Scientist: What surface does this nanobody cover on its target, a DUF1801 domain-containing protein from Persicobacter? Numbering is sequential along each chain, with no antibody scheme.

The target is: MGSVHVDHWIAQRPAPQRQMFEELRYLIKSQSSDISEKISWSIPFFYFNGPLCYLKPDAEGGIAVSFMKGYLMDQTEFPLLEQQGRKQVRSILLQSVEEIASSNLEIYLQVAMSINAEK

The starting nanobody is: DVQLVESGGGLVQAGGSLRLSCAASGFTFSDYLMYWGRQAPGKGREWVSGISSSGKYAAYASSVKGRFTISRDNAKNTLYLQMNNLKPEDTALYYCVKGASGIRAGRVSSSDYDYWGQGTQVTVSS

This is the structural model for those sequences.
Amino acid sequence: MGSVHVDHWIAQRPAPQRQMFEELRYLIKSQSSDISEKISWSIPFFYFNGPLCYLKPDAEGGIAVSFMKGYLMDQTEFPLLEQQGRKQVRSILLQSVEEIASSNLEIYLQVAMSINAEK
Amino acid sequence: DVQLVESGGGLVQAGGSLRLSCAASGFTFSDYLMYWGRQAPGKGREWVSGISSSGKYAAYASSVKGRFTISRDNAKNTLYLQMNNLKPEDTALYYCVKGASGIRAGRVSSSDYDYWGQGTQVTVSS
Repeated sequence: MGSVHVDHWIAQRPAPQRQMFEELRYLIKSQSSDISEKISWSIPFFYFNGPLCYLKPDAEGGIAVSFMKGYLMDQTEFPLLEQQGRKQVRSILLQSVEEIASSNLEIYLQVAMSINAEK
Repeated sequence: DVQLVESGGGLVQAGGSLRLSCAASGFTFSDYLMYWGRQAPGKGREWVSGISSSGKYAAYASSVKGRFTISRDNAKNTLYLQMNNLKPEDTALYYCVKGASGIRAGRVSSSDYDYWGQGTQVTVSS
């Protein structure tokens, strides 16, 4: 549901970023069949018992994986999280497919999902 | 420098258990997220389970959730994987991986994961 709009949005990304968006989309959705996606605020958002994370291109050609409730994720346990002046959102900044593979993003996603489930 | 040495693999019948260990050296173990990956014959690498720096949080691939338990002992620089109720599809080379640091240092070589261990073989017979 919503996948056609996300397909279209990714297809419009510059070639270097397109592969990264596809990898991140797949990785996020693979965490649970209950994760849904849609384009919101002109970028892909992902939902699991509420807003989970979104993918935002940055000016340097990378991608930020942004956790909506990132302030609840202890940075001493999750050292890739960056605040960058935001109150609630925390982001992981990724510049390549290789960085995605080395990020251990799966644990970040599963903890964020647990936070949503504990409401 | 960085060394990751896996052990504890072997041949086991379906339904059995194994405990894998990964001895780490050459870095400040307690500063890093760690995970276990595996690679079955003729297949790509699969992320199996990860654990946060202090061990407070753990995550699992859906195929192993409820059967595998990851843990770490930061005083001994060792990562563990307790594998219960093993199935033939768990047959793979299992390896531990040092996760990325919280500092976005320049990327090292593109030789995949410079921080992979050599792996320990797990074979589950039916």

Colleague: It covers a target loop carrying Glu77, Phe78 and Pro79, a largely helical stretch from Ser102 to Val111, and a patch around Leu93. CDR2 meets the loop and helix, CDR1 and the framework gather around target Asn104, and CDR3 reaches toward Leu93. All structures and outcomes here come from computation, with no laboratory measurement behind them.

Scientist: What does Ser101Arg in CDR3 do?

Colleague: It is expected to leave affinity about the same. The serine has no stable partner, and the arginine only grazes target Leu80, so its length and charge seem to add little. The starting design remains the current lead.

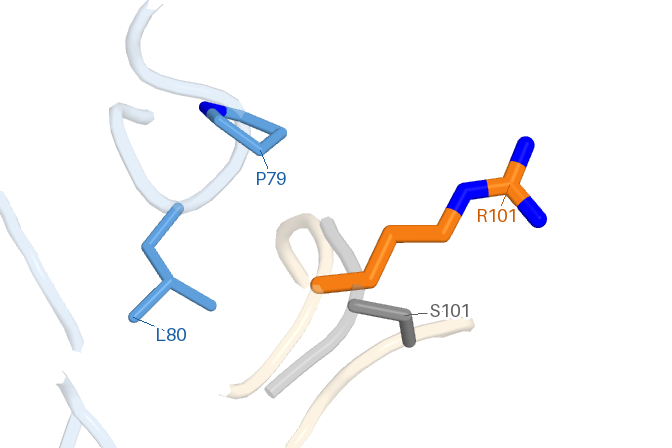
Ser101Arg is shown near target Pro79 and Leu80, with the old side chain gray, the new one orange and target residues blue. Throughout, dashed lines are the polar contacts of just the one model drawn; only those that persist from model to model count as bonds in the text.

Scientist: And Ser52Arg in CDR2, together with Ser101Ala?

Colleague: That pair is expected to reduce affinity sharply, so it is dropped. Binder Ser52 lies against target Glu77 and hydrogen-bonds to it, whereas the variant cannot be placed reliably on the target. Arginine may be too bulky there, but this variant cannot separate the two changes.

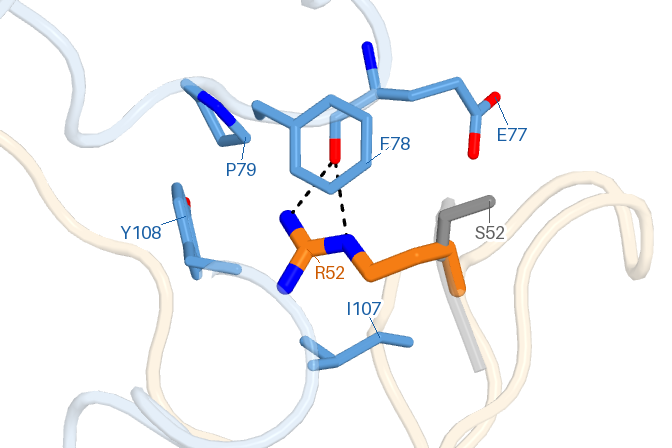
Ser52Arg is shown with target Glu77, Phe78, Pro79, Ile107 and Tyr108.

Scientist: What about Tyr57Leu, also in CDR2?

Colleague: A large loss of affinity is expected, and the tyrosine stays. It rests against target Glu77, Phe78 and Val111. The leucine variant has no dependable binding arrangement, so I can only infer that a shorter, branched side chain replaces the broad ring poorly.

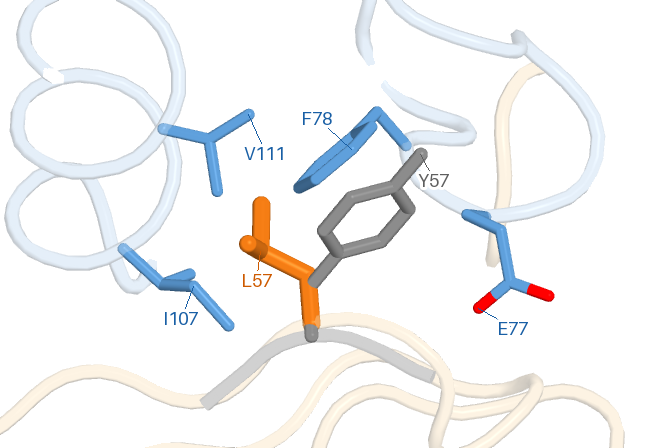
Tyr57Leu is overlaid on the earlier pose beside target Glu77, Phe78, Ile107 and Val111.

Scientist: How does Asp114Tyr in CDR3 fare?

Colleague: It is expected to enhance affinity, and this variant becomes the current lead. The aspartate makes no lasting contact, while the tyrosine lies against target Glu98 and Ser102. The ring probably helps by covering more surface, and removing a negative charge near a glutamate may help too.

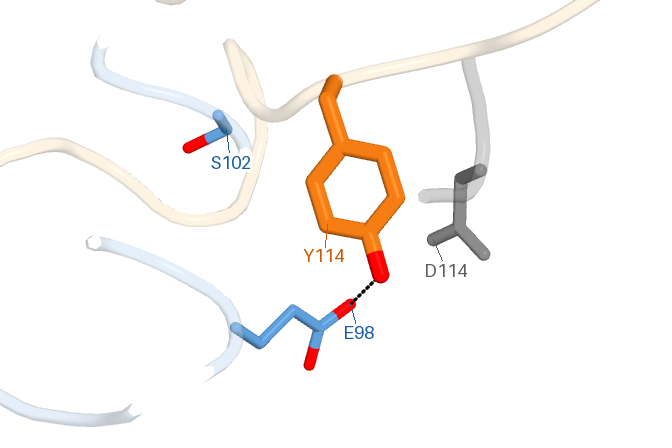
Asp114Tyr is shown with target Glu98 and Ser102, with the old binder overlaid on the new pose.

Scientist: Suppose Ser53Arg in CDR2 and Ser101Ile are added to that.

Colleague: Together they are expected to enhance affinity, and both join the current lead. Binder Ser53 only skims the target loop. Arg53 hydrogen-bonds to the backbone of target Thr76, uses its own backbone to bond to Glu77, and leans on Glu77 and Pro79. Binder Ile101 turns a faint touch on target Pro79 into close contact.

Elsewhere, binder Ser52 gains target Phe78 and binder Ile103 gains target Glu99, while binder Ala100 loses target Leu80. A closer fit around the loop is a plausible cause, though neither change can take the credit alone.

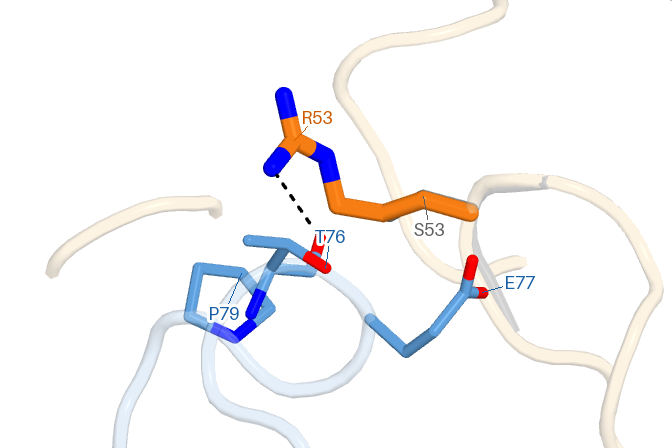
Ser53Arg is shown with target Thr76, Glu77 and Pro79.

Scientist: What happens with two prolines in CDR2, Gly50Pro and Arg53Pro?

Colleague: They are expected to reduce affinity greatly, and neither is kept. Pro50 presses on target Asn104 and Ile107, which the glycine hardly reaches. Pro53 still meets target Glu77 and Pro79 but lacks the arginine's hydrogen bonds; proline has no backbone NH to donate.

The nanobody also shifts. Its Trp47 gains a hydrogen bond to target Glu106, but its Leu33 leaves target Phe78, and its Met34 and Tyr35 lose hydrogen bonds to target Asn104 and Ala101, respectively. Either proline could be responsible.

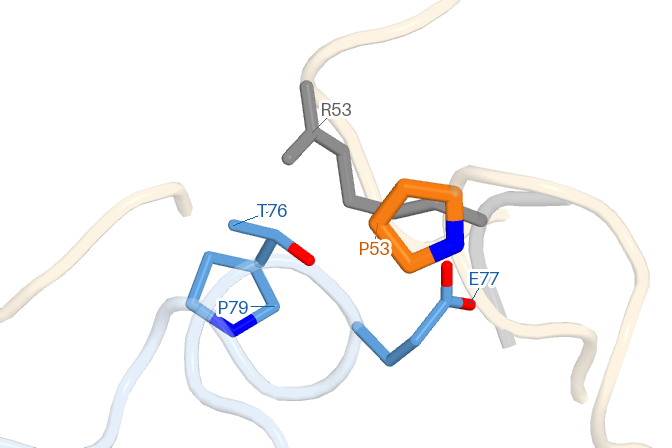
Arg53Pro is shown beside target Thr76, Glu77 and Pro79.

Scientist: And Tyr57Arg?

Colleague: Expected affinity falls, so the current lead stands. Arginine keeps the contacts with target Phe78 and Val111 but loses the one with Glu77, despite its opposite charge. That suggests shape matters more here than charge.

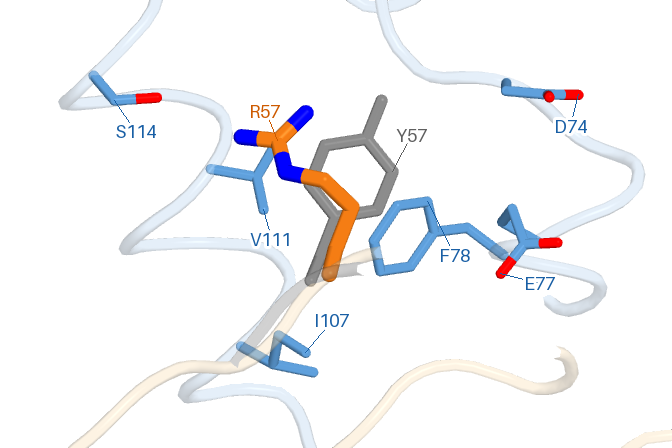
Tyr57Arg is shown among target residues including Asp74, Glu77, Phe78 and Val111.

Scientist: What does Ser52Arg do by itself?

Colleague: It is expected to reduce affinity severely and is discarded. In the current lead, the serine hydrogen-bonds to target Glu77 and nestles against Glu77 and Phe78. With arginine, the binding geometry is again uncertain. This change alone is enough to do the damage here, probably because the space suits a small residue.

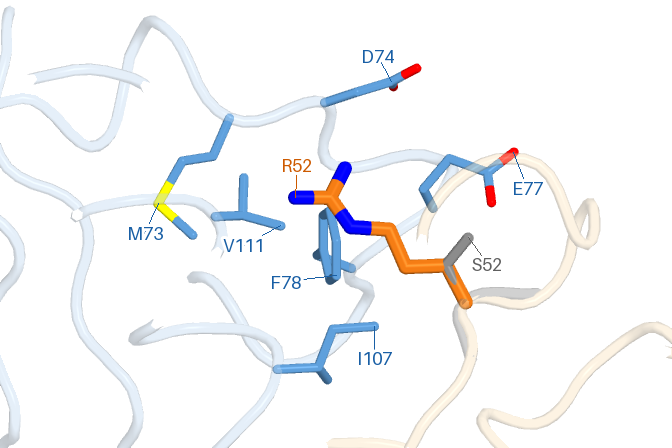
Ser52Arg is overlaid on the earlier pose near target residues including Glu77, Phe78 and Ile107.

Scientist: How about Arg53His with Gly99Thr in CDR3?

Colleague: The pair is expected to reduce affinity and is not carried forward. Histidine keeps the hydrogen bond to target Thr76 and still touches Glu77, but the backbone bond to Glu77 and the Pro79 contact go. Binder Thr99 meets target Ser102 more fully than glycine does. Binder Lys56 gains a salt bridge with target Asp74, while binder Ile103 loses target Leu80 and Glu99. The losses seem to outweigh the gains, and either change may be to blame.

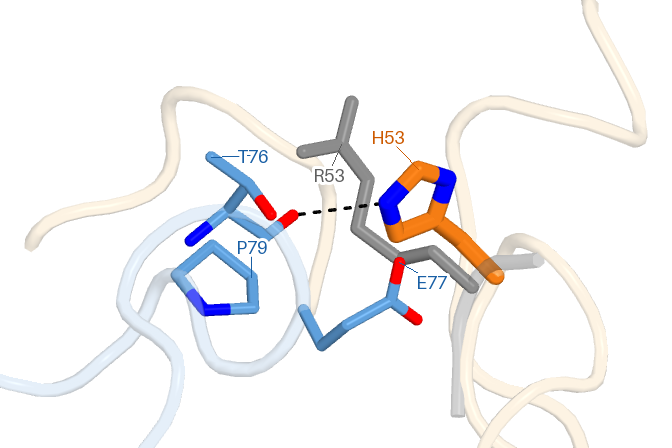
Arg53His is shown with target Thr76, Glu77 and Pro79.

Scientist: What comes of Ile101Met?

Colleague: No real difference in affinity is expected, so isoleucine stays. Methionine gives up the contact with target Pro79 and only brushes Leu80, and binder Ile103 loses target Glu99. Those contacts apparently contribute little.

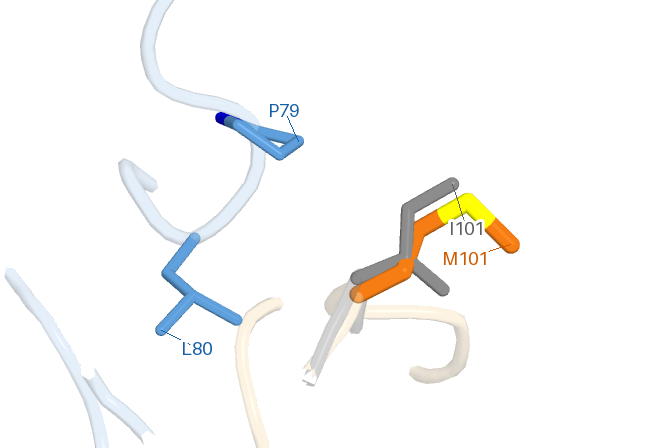
Ile101Met is shown beside target Pro79 and Leu80.

Scientist: And Tyr57Lys?

Colleague: This is expected to reduce affinity, leaving the current lead in place. Like arginine, lysine reaches target Phe78 and Val111 but not Glu77, and binder Arg53 also loses its backbone hydrogen bond to that glutamate. Taken with leucine and arginine, it suggests that the flat ring spans this patch better than an aliphatic chain, charged or not.

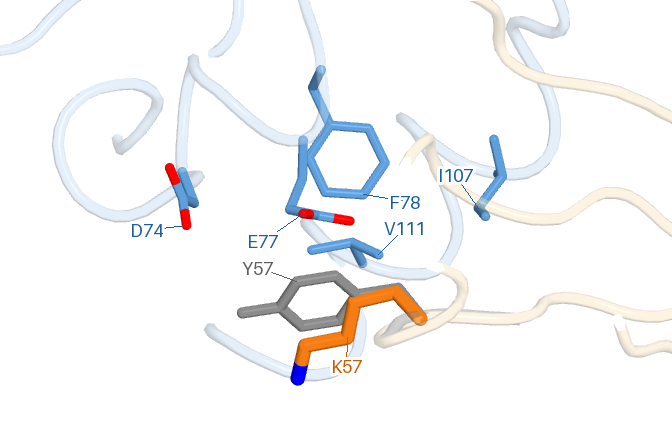
Tyr57Lys is shown with target Asp74, Glu77, Phe78, Ile107 and Val111.

Scientist: What about Gly50Asp?

Colleague: Lower affinity is expected, and glycine is retained. Where glycine makes only glancing contact, aspartate sits against target Asn104 and Ile107 and hydrogen-bonds to the Ile107 backbone. However, it brings a negative charge close to target Glu106, and binder Tyr35 and Trp47 lose their contact and hydrogen bond, respectively, with target Asn104. Repulsion and crowding may both contribute.

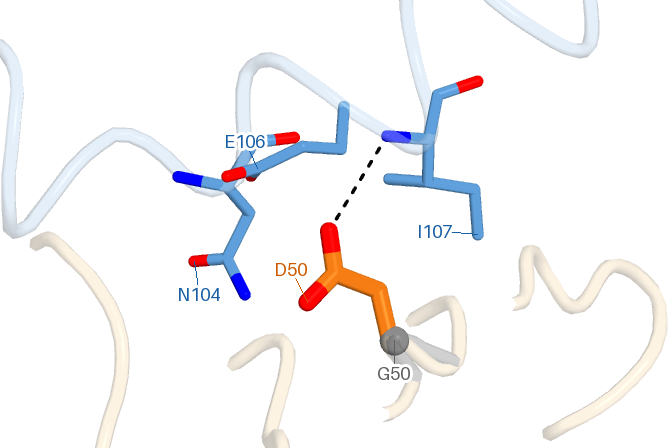
Gly50Asp is shown with target Asn104, Glu106 and Ile107.

Scientist: In CDR1, what does Leu33His do?

Colleague: It is expected to reduce affinity by a wide margin, so leucine stays. Leucine sits among target Phe78, Pro79, Asn104 and Tyr108, bridging loop and helix. Histidine keeps Phe78 and Asn104, adds Ile107 and hydrogen-bonds to the Glu77 backbone, but lets go of Pro79 and Tyr108.

Binder Met34 also loses its backbone bond to target Asn104, and binder Ser52 and Ile103 lose target Phe78 and Leu80, respectively. A polar ring seems ill suited to this largely hydrophobic spot.

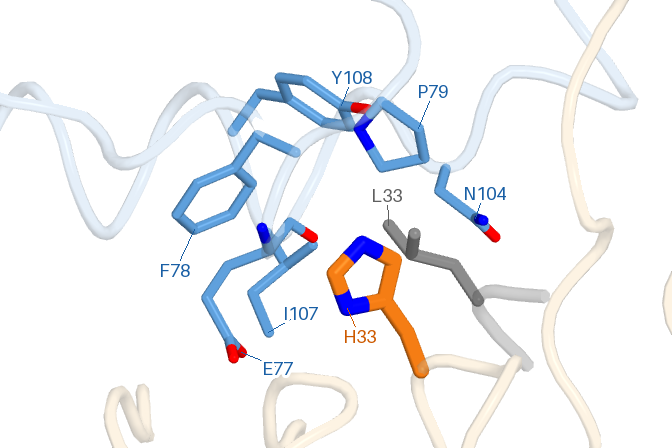
Leu33His is shown among target Glu77, Phe78, Pro79, Asn104, Ile107 and Tyr108.

Scientist: And Arg53Ala combined with Ile103Gly in CDR3?

Colleague: Affinity is expected to hold roughly steady, and the current lead is unchanged. Alanine loses target Thr76 and Pro79 but holds Glu77 through its backbone, including a new bond between the two main chains. Gly103 trades contacts with target Leu80 and Glu99 for a backbone hydrogen bond to Glu82.

Meanwhile, binder Tyr35 meets target Ser102, binder Arg45 forms a salt bridge with target Glu98, and the backbones of binder Gly102 and target Pro79 hydrogen-bond. The backbone at position 53 may matter more than its side chain, or these gains may mask a loss.

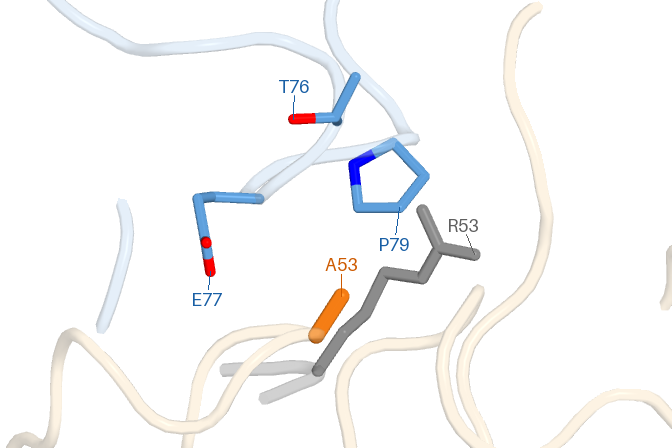
Arg53Ala is shown near target Thr76, Glu77 and Pro79.

Scientist: How does Gly102Pro in CDR3 fare?

Colleague: It is expected to enhance affinity and becomes part of the current lead. Glycine only grazes target Leu80, whereas proline rests against Glu82. Binder Ile103 moves from target Leu80 to Leu93, binder Tyr35 gains target Ser102, and binder Arg53 adds a main-chain bond to the backbone of target Glu77. Proline restricts backbone motion, so it may hold CDR3 in a favorable shape.

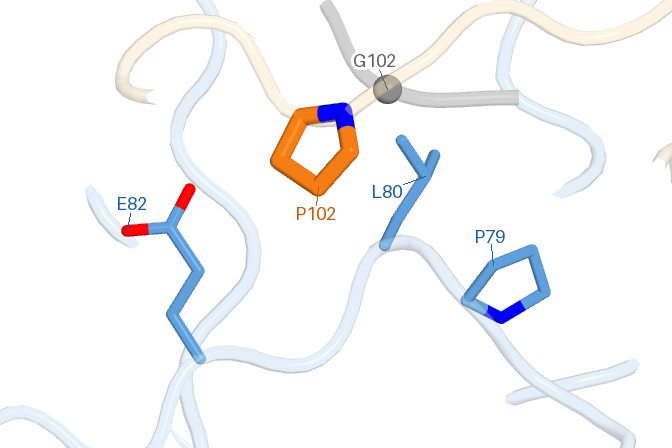
Gly102Pro is shown with target Pro79, Leu80 and Glu82.

Scientist: Which design comes out best overall?

Colleague: The one carrying Ser53Arg, Ser101Ile, Gly102Pro and Asp114Tyr. Together these changes are expected to enhance affinity greatly over the start, and the interface is predicted with confidence.

Its sequence is: DVQLVESGGGLVQAGGSLRLSCAASGFTFSDYLMYWGRQAPGKGREWVSGISRSGKYAAYASSVKGRFTISRDNAKNTLYLQMNNLKPEDTALYYCVKGAIPIRAGRVSSSDYYYWGQGTQVTVSS

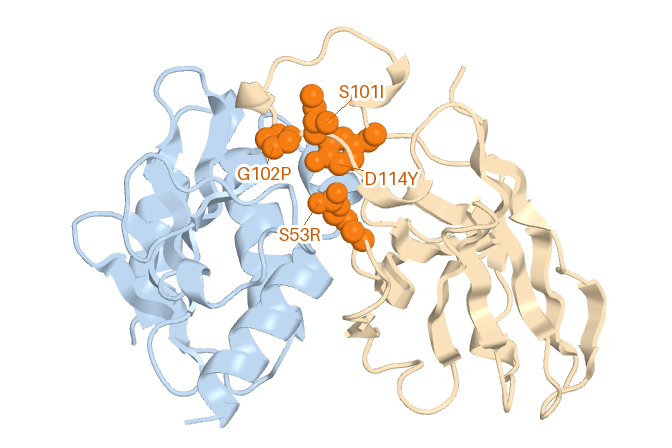
The whole final complex shows the target in pale blue, the binder in pale orange and the side chains that differ from the start as orange spheres.

Scientist: So what does this target want from a binder?

Colleague: The predictions favor hydrogen bonds around target Glu77, supplied by a small serine at binder position 52, the backbone at 53 and Ser54. Beside them, they favor a hydrophobic leucine at 33 and an aromatic tyrosine at 57, each linking target Phe78 to the helix. Glycine at 50 appears to leave room for binder Met34, Tyr35 and Trp47 to engage target Asn104.

In CDR3, they favor proline at 102 against target Glu82, and tyrosine at 114, which ends up against target Glu99, Ser102 and Ser103. Binder position 101 is tolerant. In the final model, binder Arg45, Arg104 and Arg107 pair with target Glu98, Glu82 and Glu99, respectively, though no variant tests those arginines.

The predictions argue against arginine at binder position 52, histidine at 33, aspartate at 50, paired prolines at 50 and 53, and leucine, arginine or lysine at 57. Even on this acidic surface, they favor positive charge only where it preserves the close fit.